Designing an antibody against RanBP2

The target is human E3 SUMO-protein ligase RanBP2: GPGSHFEPVVQMPEKVELVTGEEDEKVLYSQRVKLFRFDAEVSQWKERGLGNLKILKNEVNGKLRMLMRREQVLKVCANHWITTTMNLKPLSGSDRAWMWLASDFSDGDAKLEQLAAKFKTPELAEEFKQKFEECQRLLLD

The starting antibody Fv, numbered sequentially along each chain: VH: QVQLVQSGAEVKKPGASVKVSCKASGYTFTSSYISWVRQAPGQGLEWMGVIFGDGDAEYAQKLQGRVTMTTDTSTSTAYMELRSLRSDDTAVYYCARNESTAMDVWGQGTTVTVSS VL: DIQMTQSPSSLSASVGDRVTITCRASEDIDNDLSWYQQKPGKAPKLLIYAASKLQTGVPSRFSGSGSGTDFTLTISSLQPEDFATYYCQQDWSPYTFGQGTKLEIK

Predicted structure:
């Protein structure tokens, strides 16, 4: 399974390459963000992690997905396809955050989640929006 | 009515380990995160790490390798273990609930004294 | 790590005074800042989160302001129970606290 995140080096005389499931994917976008998931039971945004949010293109089948791992433990905290019906909405009270709905399978089974990403600057948030929409246009081709 | 109740004071020698418990009540334990913060005598607050609802922990870089944070969801209890103790680990250790990125409820603190 | 610098490190004030405490981040943290009050021998208590939002149960004489790198905690009319040490904390990554501001009775 995917797992480029662990630091425990296998105690072996030779290098072991990690297979993450990303080997056939091109990184189209990568940016350090703080990721949140909306917890409907308490009506609050809960932090899921800090790390690089990536947009990956599968070079064989052309599919695009968002993938994020927590930077310290490298656990997957966002993993979902990009679809043409997704819509980035501003997160209220911030000039550098976007929210969206996705069928996310970072925990294994797909679950409908409200996700939000907070970027370090408004410029970085705008760059994400532009790249995301560019990716949606690619899917329409 | 949300409470975090910590284990009692500890006196340890250098090189030993200490494990502090933090029992939560009054909320759904797995719906929030627990941070650990320490305060050396006469000093400010130092964040040590956080344990997430899925059981994964993230630690302050200074403590990486010496600290382990765990939970027991059946007893709604968080634990922090600090190994290879030094005299400068003498401090009050707090657990605190992270709610919407703020630490809104704190335990009463556990004094750990490390002396030869 | 993001460094948080509080000023002043201590101050003396009288009941009824308006008090301001400042906190500066070493880099832009948007509004990811909290303020805590700590009395001797007690755990810290959350006062303000998201730079300006008052925590439930905290008296309205406390207020927070600022965004980016410069933040202020204000107590509009100091009460006897407000003599304490105050800490700011950024929660972008990793969490770091200011060094504290001790508020003493004059």
């Amino acid at each position: 399974g995917p797992g480029s995140h662990f630091e425990p080096v296998v105690q072996m005389p030779e290098k072991v390459e990690l297979v993450t499931g990303e080997e056939d994917e091109k990184v189209l976008y990568s940016q350090r963000v703080k990721l949140f998931r909306f917890d409907a039971e308490v009506s609050q945004w809960k932090e899921r992690g800090l790390g690089n949010l990536k947009i990956l293109k599968n070079e064989v089948n052309g599919k695009l997905r968002m993938l994020m791992r927590r930077e310290q433990v490298l656990k997957v905290c966002a993993n979902h396809w990009i679809t043409t019906t997704m819509n980035l909405k501003p997160l209220s009270g911030s000039d550098r955050a976007w929210m969206w709905l996705a069928s996310d399978f970072s925990d294994g089974d797909a679950k409908l989640e409200q996700l939000a990403a907070k970027f370090k600057t408004p410029e970085l948030a705008e760059e994400f929006k532009q790249k995301f929409e560019e990716c949606q246009r690619l899917l329409l081709d | 009515q949300v409470q975090l109740v910590q284990s009692g004071a500890e006196v340890k020698k250098p090189g030993a380990s200490v494990k502090v418990s933090c029992k939560a009540s009054g909320y759904t334990f797995t719906s929030s995160y627990i941070s650990w913060v320490r305060q050396a005598p006469g000093q400010g607050l130092e964040w040590m790490g956080v344990i997430f609802g899925d059981g994964d922990a993230e630690y302050a870089q200074k403590l990486q390798g010496r600290v382990t944070m765990t939970t027991d969801t059946s007893t709604s209890t968080a634990y922090m273990e600090l190994r290879s103790l030094r005299s400068d680990d003498t401090a009050v250790y707090y657990c605190a609930r992270n709610e919407s990125t703020a630490m809104d409820v704190w335990g009463q603190g556990t004094t750990v004294t490390v002396s030869s | 790590d993001i460094q948080m610098t509080q000023s002043p490190s201590s101050l003396s004030a009288s009941v009824g005074d308006r008090v301001t405490i400042t906190c500066r981040a070493s880099e832009d943290i948007d509004n990811d800042l909290s303020w805590y009050q700590q009395k001797p021998g007690k755990a810290p208590k959350l006062l303000i989160y998201a730079a300006s939002k008052l925590q439930t149960g905290v008296p309205s004489r406390f207020s927070g302001s600022g965004s980016g790198t410069d933040f202020t905690l204000t107590i509009s009319s100091l009460q006897p129970e407000d003599f304490a040490t105050y800490y700011c904390q950024q929660d972008w990554s990793p969490y770091t606290f200011g060094q504290g501001t001790k508020l003493e009775i004059k």

All structures and binding outcomes here are computed predictions, not measurements.

Candidate 1. Problem: Is VH D54L/E58D worse at binding than the starting baseline? Solution: Yes, it is predicted to be far worse. In the baseline, CDR-H2 residue Asp54 forms salt bridges with target Arg70 and Lys75, while Glu58 rests against target Gln72. Leucine removes a charge and aspartate shortens a reach. Either could matter, but the model finds no reliable binding arrangement.

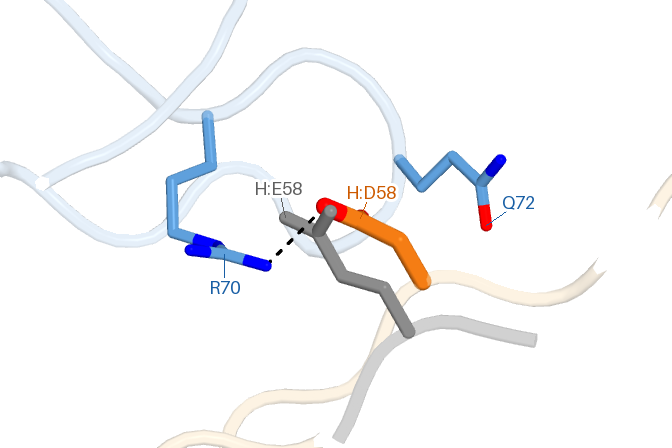
VH E58D near target Arg70 and Gln72, with the old side chain gray, the new one orange and target residues blue. Each close-up shows one of several predicted models, with close polar atoms joined by dashes; the text goes by what most predictions agree on, which may be fewer bonds.

Candidate 2. Problem: What does VL D30N do to affinity? Solution: Predicted affinity stays about the same, so the baseline stands. Asp30, in CDR-L1, pairs with target Arg96 and Lys118 but sits near the like-charged target Asp95. Asparagine instead hydrogen-bonds to Arg96 and the target's Lys120 backbone. Those bonds and reduced repulsion may offset the lost salt bridges.

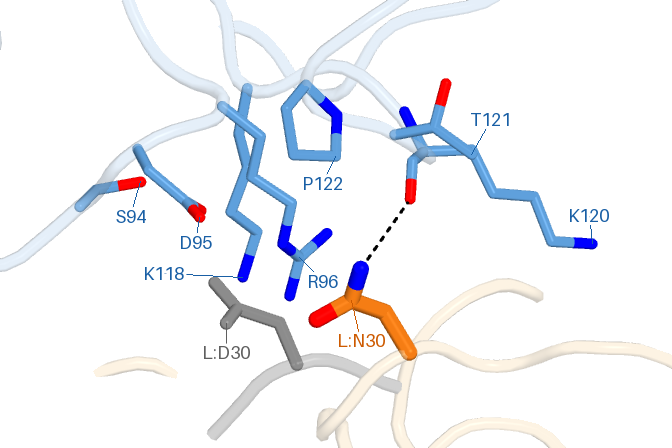
VL D30N among target Asp95, Arg96, Lys118 and Lys120.

Candidate 3. Problem: Does VH D54R/VL S93T make the antibody stick better? Solution: No, predicted binding is much worse, with no dependable docking. Arginine puts a positive charge where Asp54 pairs with target Arg70 and Lys75, so repulsion is plausible. However, CDR-L3 residue Ser93, which lies against target Leu50, changes too and may contribute.

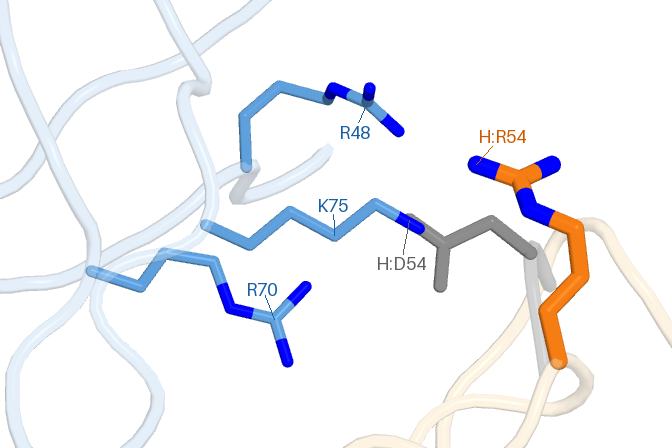
VH D54R near target Arg48, Arg70 and Lys75.

Candidate 4. Problem: How does VH S32T/VL D28N affect complex formation? Solution: It is predicted to be strongly disfavored. VH Ser32 only grazes target Lys46, whereas VL Asp28 forms a salt bridge with target Arg96 and a backbone hydrogen bond to target Lys120. Neutralizing Asp28 may be costly, but no trustworthy complex emerges to explain the result.

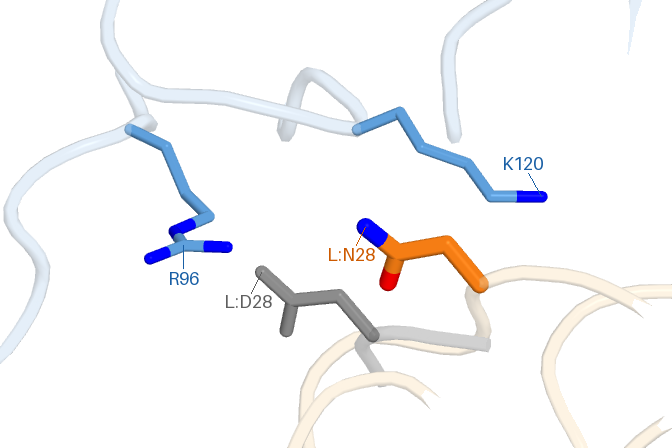
VL D28N beside target Arg96 and Lys120.

Candidate 5. Problem: Would you expect VH F52S/A57T to loosen the antibody's hold? Solution: Yes, the predicted hold is far looser. In CDR-H2, Phe52 lies against target Arg70 and Ala57 just brushes target Val73. Serine cannot supply a ring's broad contact surface, a possible cause, though the paired replacements and uncertain docking leave this open.

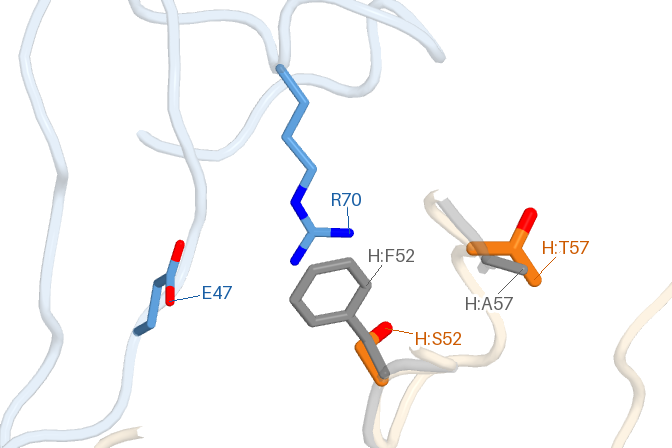
VH F52S/A57T with target Glu47 and Arg70.

Candidate 6. Problem: Is it true that VH T101S/VL Y95K binds more poorly than the baseline? Solution: No, it is predicted to bind more strongly and becomes the new baseline. VH position 101, in CDR-H3, trades a faint contact with target Phe36 for one with target Lys34. VL Tyr95 hydrogen-bonds to target Glu47, while its lysine successor has no lasting target partner. The gain may be indirect: VL Asp32 and Asp91 acquire salt bridges to Lys34, although VH Asp56 loses its bridge to target Lys75. Neither replacement can be credited alone.

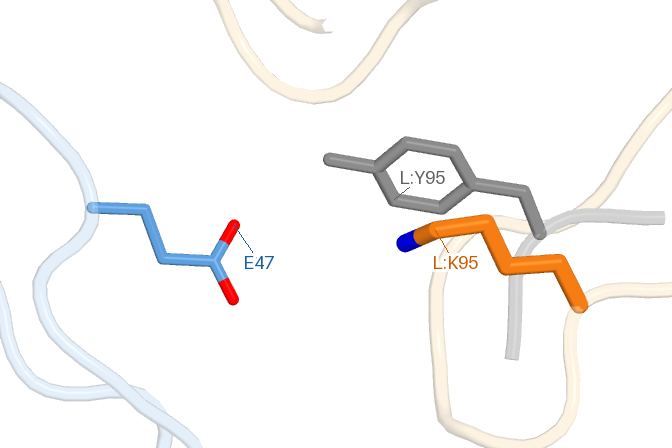
VL Y95K near target Glu47.

Candidate 7. Problem: Is VH F52N/Y59R a weaker binder than the baseline? Solution: Yes, it is predicted to be weaker. Arg59 keeps tyrosine's backbone hydrogen bond to target Gln72, but Asn52 scarcely reaches the target Arg70 that phenylalanine covers. Nearby VH Asp54 loses both salt bridges, while VH Asp56 regains one. The ring may help seat this loop, though it is not tested alone.

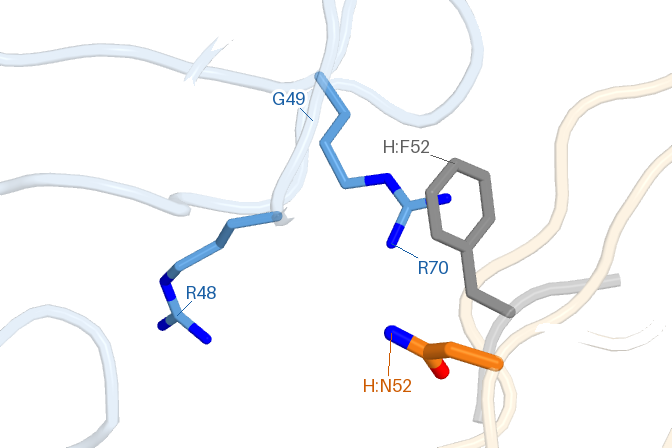
VH F52N near target Arg48, Gly49 and Arg70.

Candidate 8. Problem: What does VL I29V do to affinity? Solution: It leaves predicted affinity essentially unchanged, and the baseline stays. Ile29, in CDR-L1, only skims target Lys120, and the smaller valine makes no consistent contact. There seems to be little to lose here.

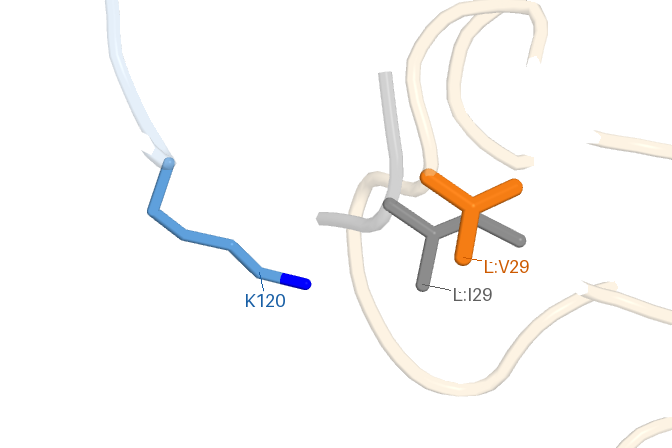
VL I29V near target Lys120.

Candidate 9. Problem: Does VL N31D/W92F help the antibody stick? Solution: No, predicted binding is far worse, and the model cannot place the antibody convincingly. Asn31 hydrogen-bonds to target Lys118, and CDR-L3 residue Trp92 spreads across target Lys34, Leu50 and Lys120. A smaller ring may cover too little, or another acid may crowd the already acidic CDR-L1.

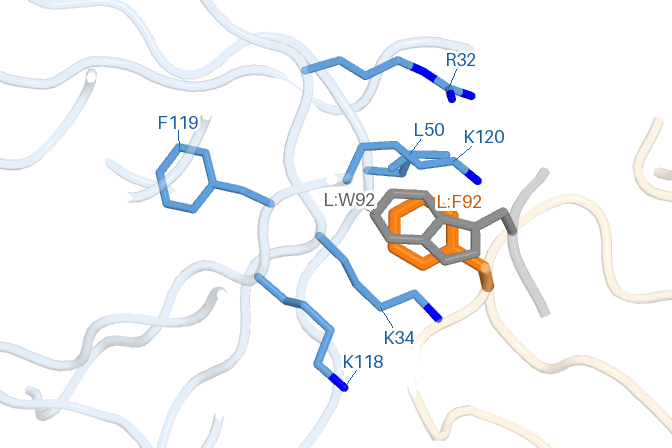
VL W92F among target Lys34, Leu50, Lys118 and Lys120.

Candidate 10. Problem: What is the effect of VH S31R/VL S93W on complex formation? Solution: It is predicted to be favored, giving a new baseline. In CDR-H1, Arg31 keeps serine's backbone hydrogen bond to target Lys46 and adds salt bridges to target Asp39 and Glu41. VL position 93 exchanges a backbone hydrogen bond to target Arg32 for tryptophan packing against target Leu50. Both suit their surroundings, a base beside acids and a ring beside a hydrophobic residue, but their shares are unknown.

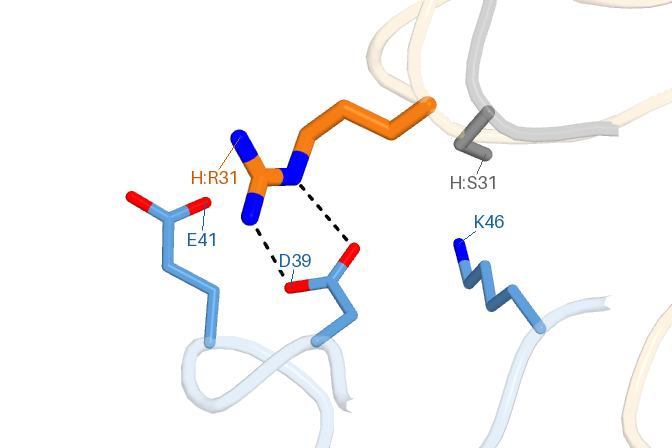
VH S31R with target Asp39, Glu41 and Lys46.

Candidate 11. Problem: Would you expect VH F52W to loosen the hold? Solution: No, the predicted hold tightens, and this replacement joins the baseline. Phe52 now contacts target Glu47, Arg48 and Arg70. Tryptophan keeps all three and adds target Gly49, where the lack of a side chain probably leaves room for a larger ring. VH Glu58 and Gln64 also gain hydrogen bonds to target Gln72.

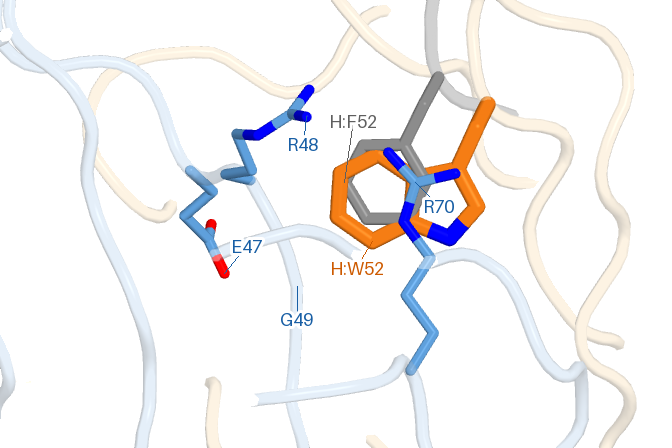
VH F52W beside target Glu47, Arg48, Gly49 and Arg70.

Candidate 12. Problem: Is it true that VH E58V/VL D28W binds more poorly than the baseline? Solution: Yes, far more poorly in the prediction. VH Val58 still touches target Gln72 but loses glutamate's hydrogen bond to its backbone, and VH Gln64 lets go too. VL Trp28 contacts target Thr121 and bonds to the target's Lys120 backbone, but gives up aspartate's salt bridge to target Arg96. Added hydrophobic surface apparently fails to repay the polar losses.

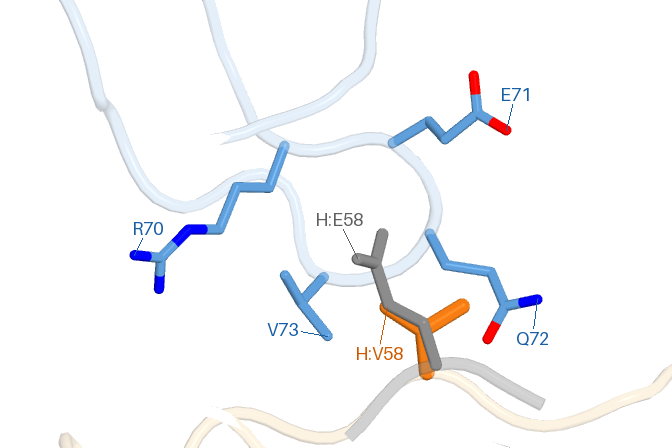
VH E58V near target Arg70, Glu71, Gln72 and Val73.

Candidate 13. Problem: Is VL D30P worse at binding than the baseline? Solution: Yes, it is predicted to be much worse. Proline rests against target Arg96 and Lys120, without aspartate's salt bridges to Arg96 and target Lys118. Since neutral asparagine is tolerated, lost charge alone is an unlikely explanation. Proline's rigid backbone, which lacks an amide hydrogen, may strain CDR-L1.

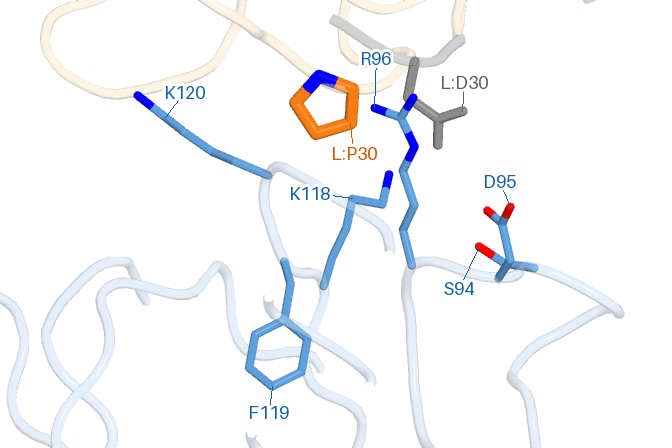
VL D30P among target Asp95, Arg96, Lys118 and Lys120.

Candidate 14. Problem: What does VH R31S/Y33E do to affinity? Solution: It lowers predicted affinity. Returning to Ser31 removes the salt bridges to target Asp39 and Glu41. Tyr33 both lies against and hydrogen-bonds to target Glu47, whereas Glu33 hardly meets it, perhaps because the acids repel. Either loss could explain the decline.

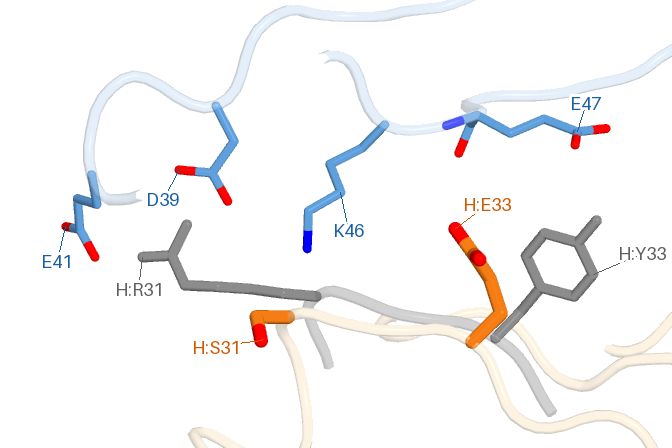
VH R31S/Y33E with target Asp39, Glu41, Lys46 and Glu47.

Candidate 15. Problem: Does VL D30G make the antibody stick better? Solution: No, predicted binding stays roughly where it is, so the baseline is kept. Glycine drops both salt bridges and the repulsion from target Asp95, only grazing target Arg96 and Lys120. Alongside asparagine and proline, this suggests that backbone freedom matters more here than charge.

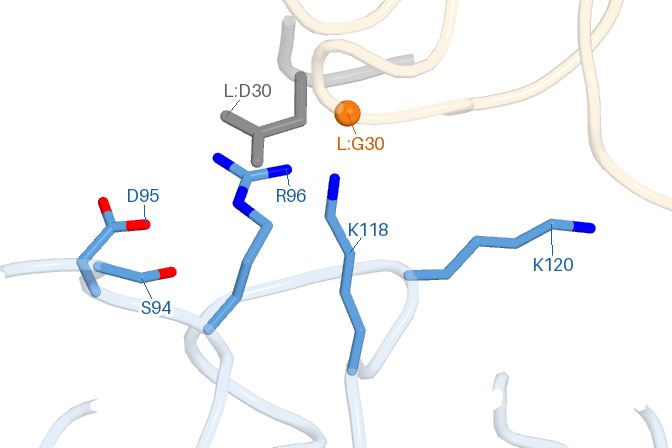
VL D30G near target Asp95, Arg96, Lys118 and Lys120.

The best design is candidate 11, carrying VH S31R/F52W/T101S and VL S93W/Y95K, and it is predicted to bind far better than the start: VH: QVQLVQSGAEVKKPGASVKVSCKASGYTFTRSYISWVRQAPGQGLEWMGVIWGDGDAEYAQKLQGRVTMTTDTSTSTAYMELRSLRSDDTAVYYCARNESSAMDVWGQGTTVTVSS VL: DIQMTQSPSSLSASVGDRVTITCRASEDIDNDLSWYQQKPGKAPKLLIYAASKLQTGVPSRFSGSGSGTDFTLTISSLQPEDFATYYCQQDWWPKTFGQGTKLEIK

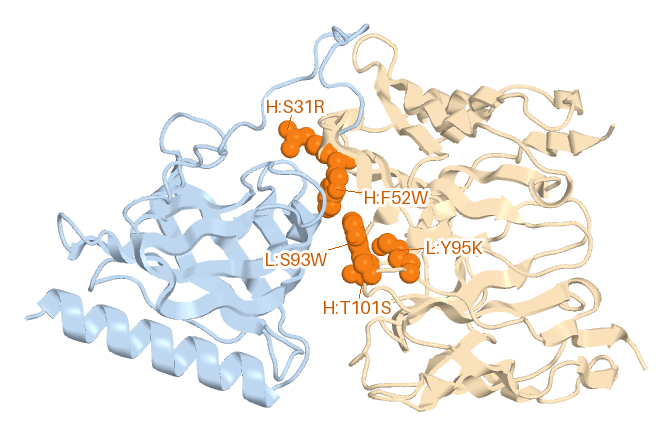
The final complex, with the target pale blue, the antibody pale orange and side chains that differ from the start as orange spheres.

For this target, the predictions favor aromatic rings surrounded by well-matched charges. The clearest preference is tryptophan at VH position 52, covering target Glu47, Arg48, Gly49 and Arg70. Evidence from paired replacements also supports VH Tyr33 against target Glu47, VL Trp92 across target Lys34, Leu50 and Lys120, and VL Trp93 on Leu50.

The modelled interface meets the target's basic residues with acids: VH Asp54 and Asp56 at Arg70, Asp54 also at Lys75, VH Glu99 at Lys46, VL Asp28 at Arg96, and VL Asp32 and Asp91 at Lys34. The target's acidic Asp39 and Glu41 suit VH Arg31, and its Gln72 suits a hydrogen-bonding partner such as VH Glu58. The best design also keeps VH Ser101 and VL Lys95, which appear to help indirectly as a pair.

VL position 29 tolerates valine, and position 30 accepts asparagine or glycine, but the predictions argue against proline at 30. They also discourage shrinking the rings at VH 33, VH 52 and VL 92, or removing the acids at VH 54 and VL 28, though each of those warnings comes from candidates with two replacements.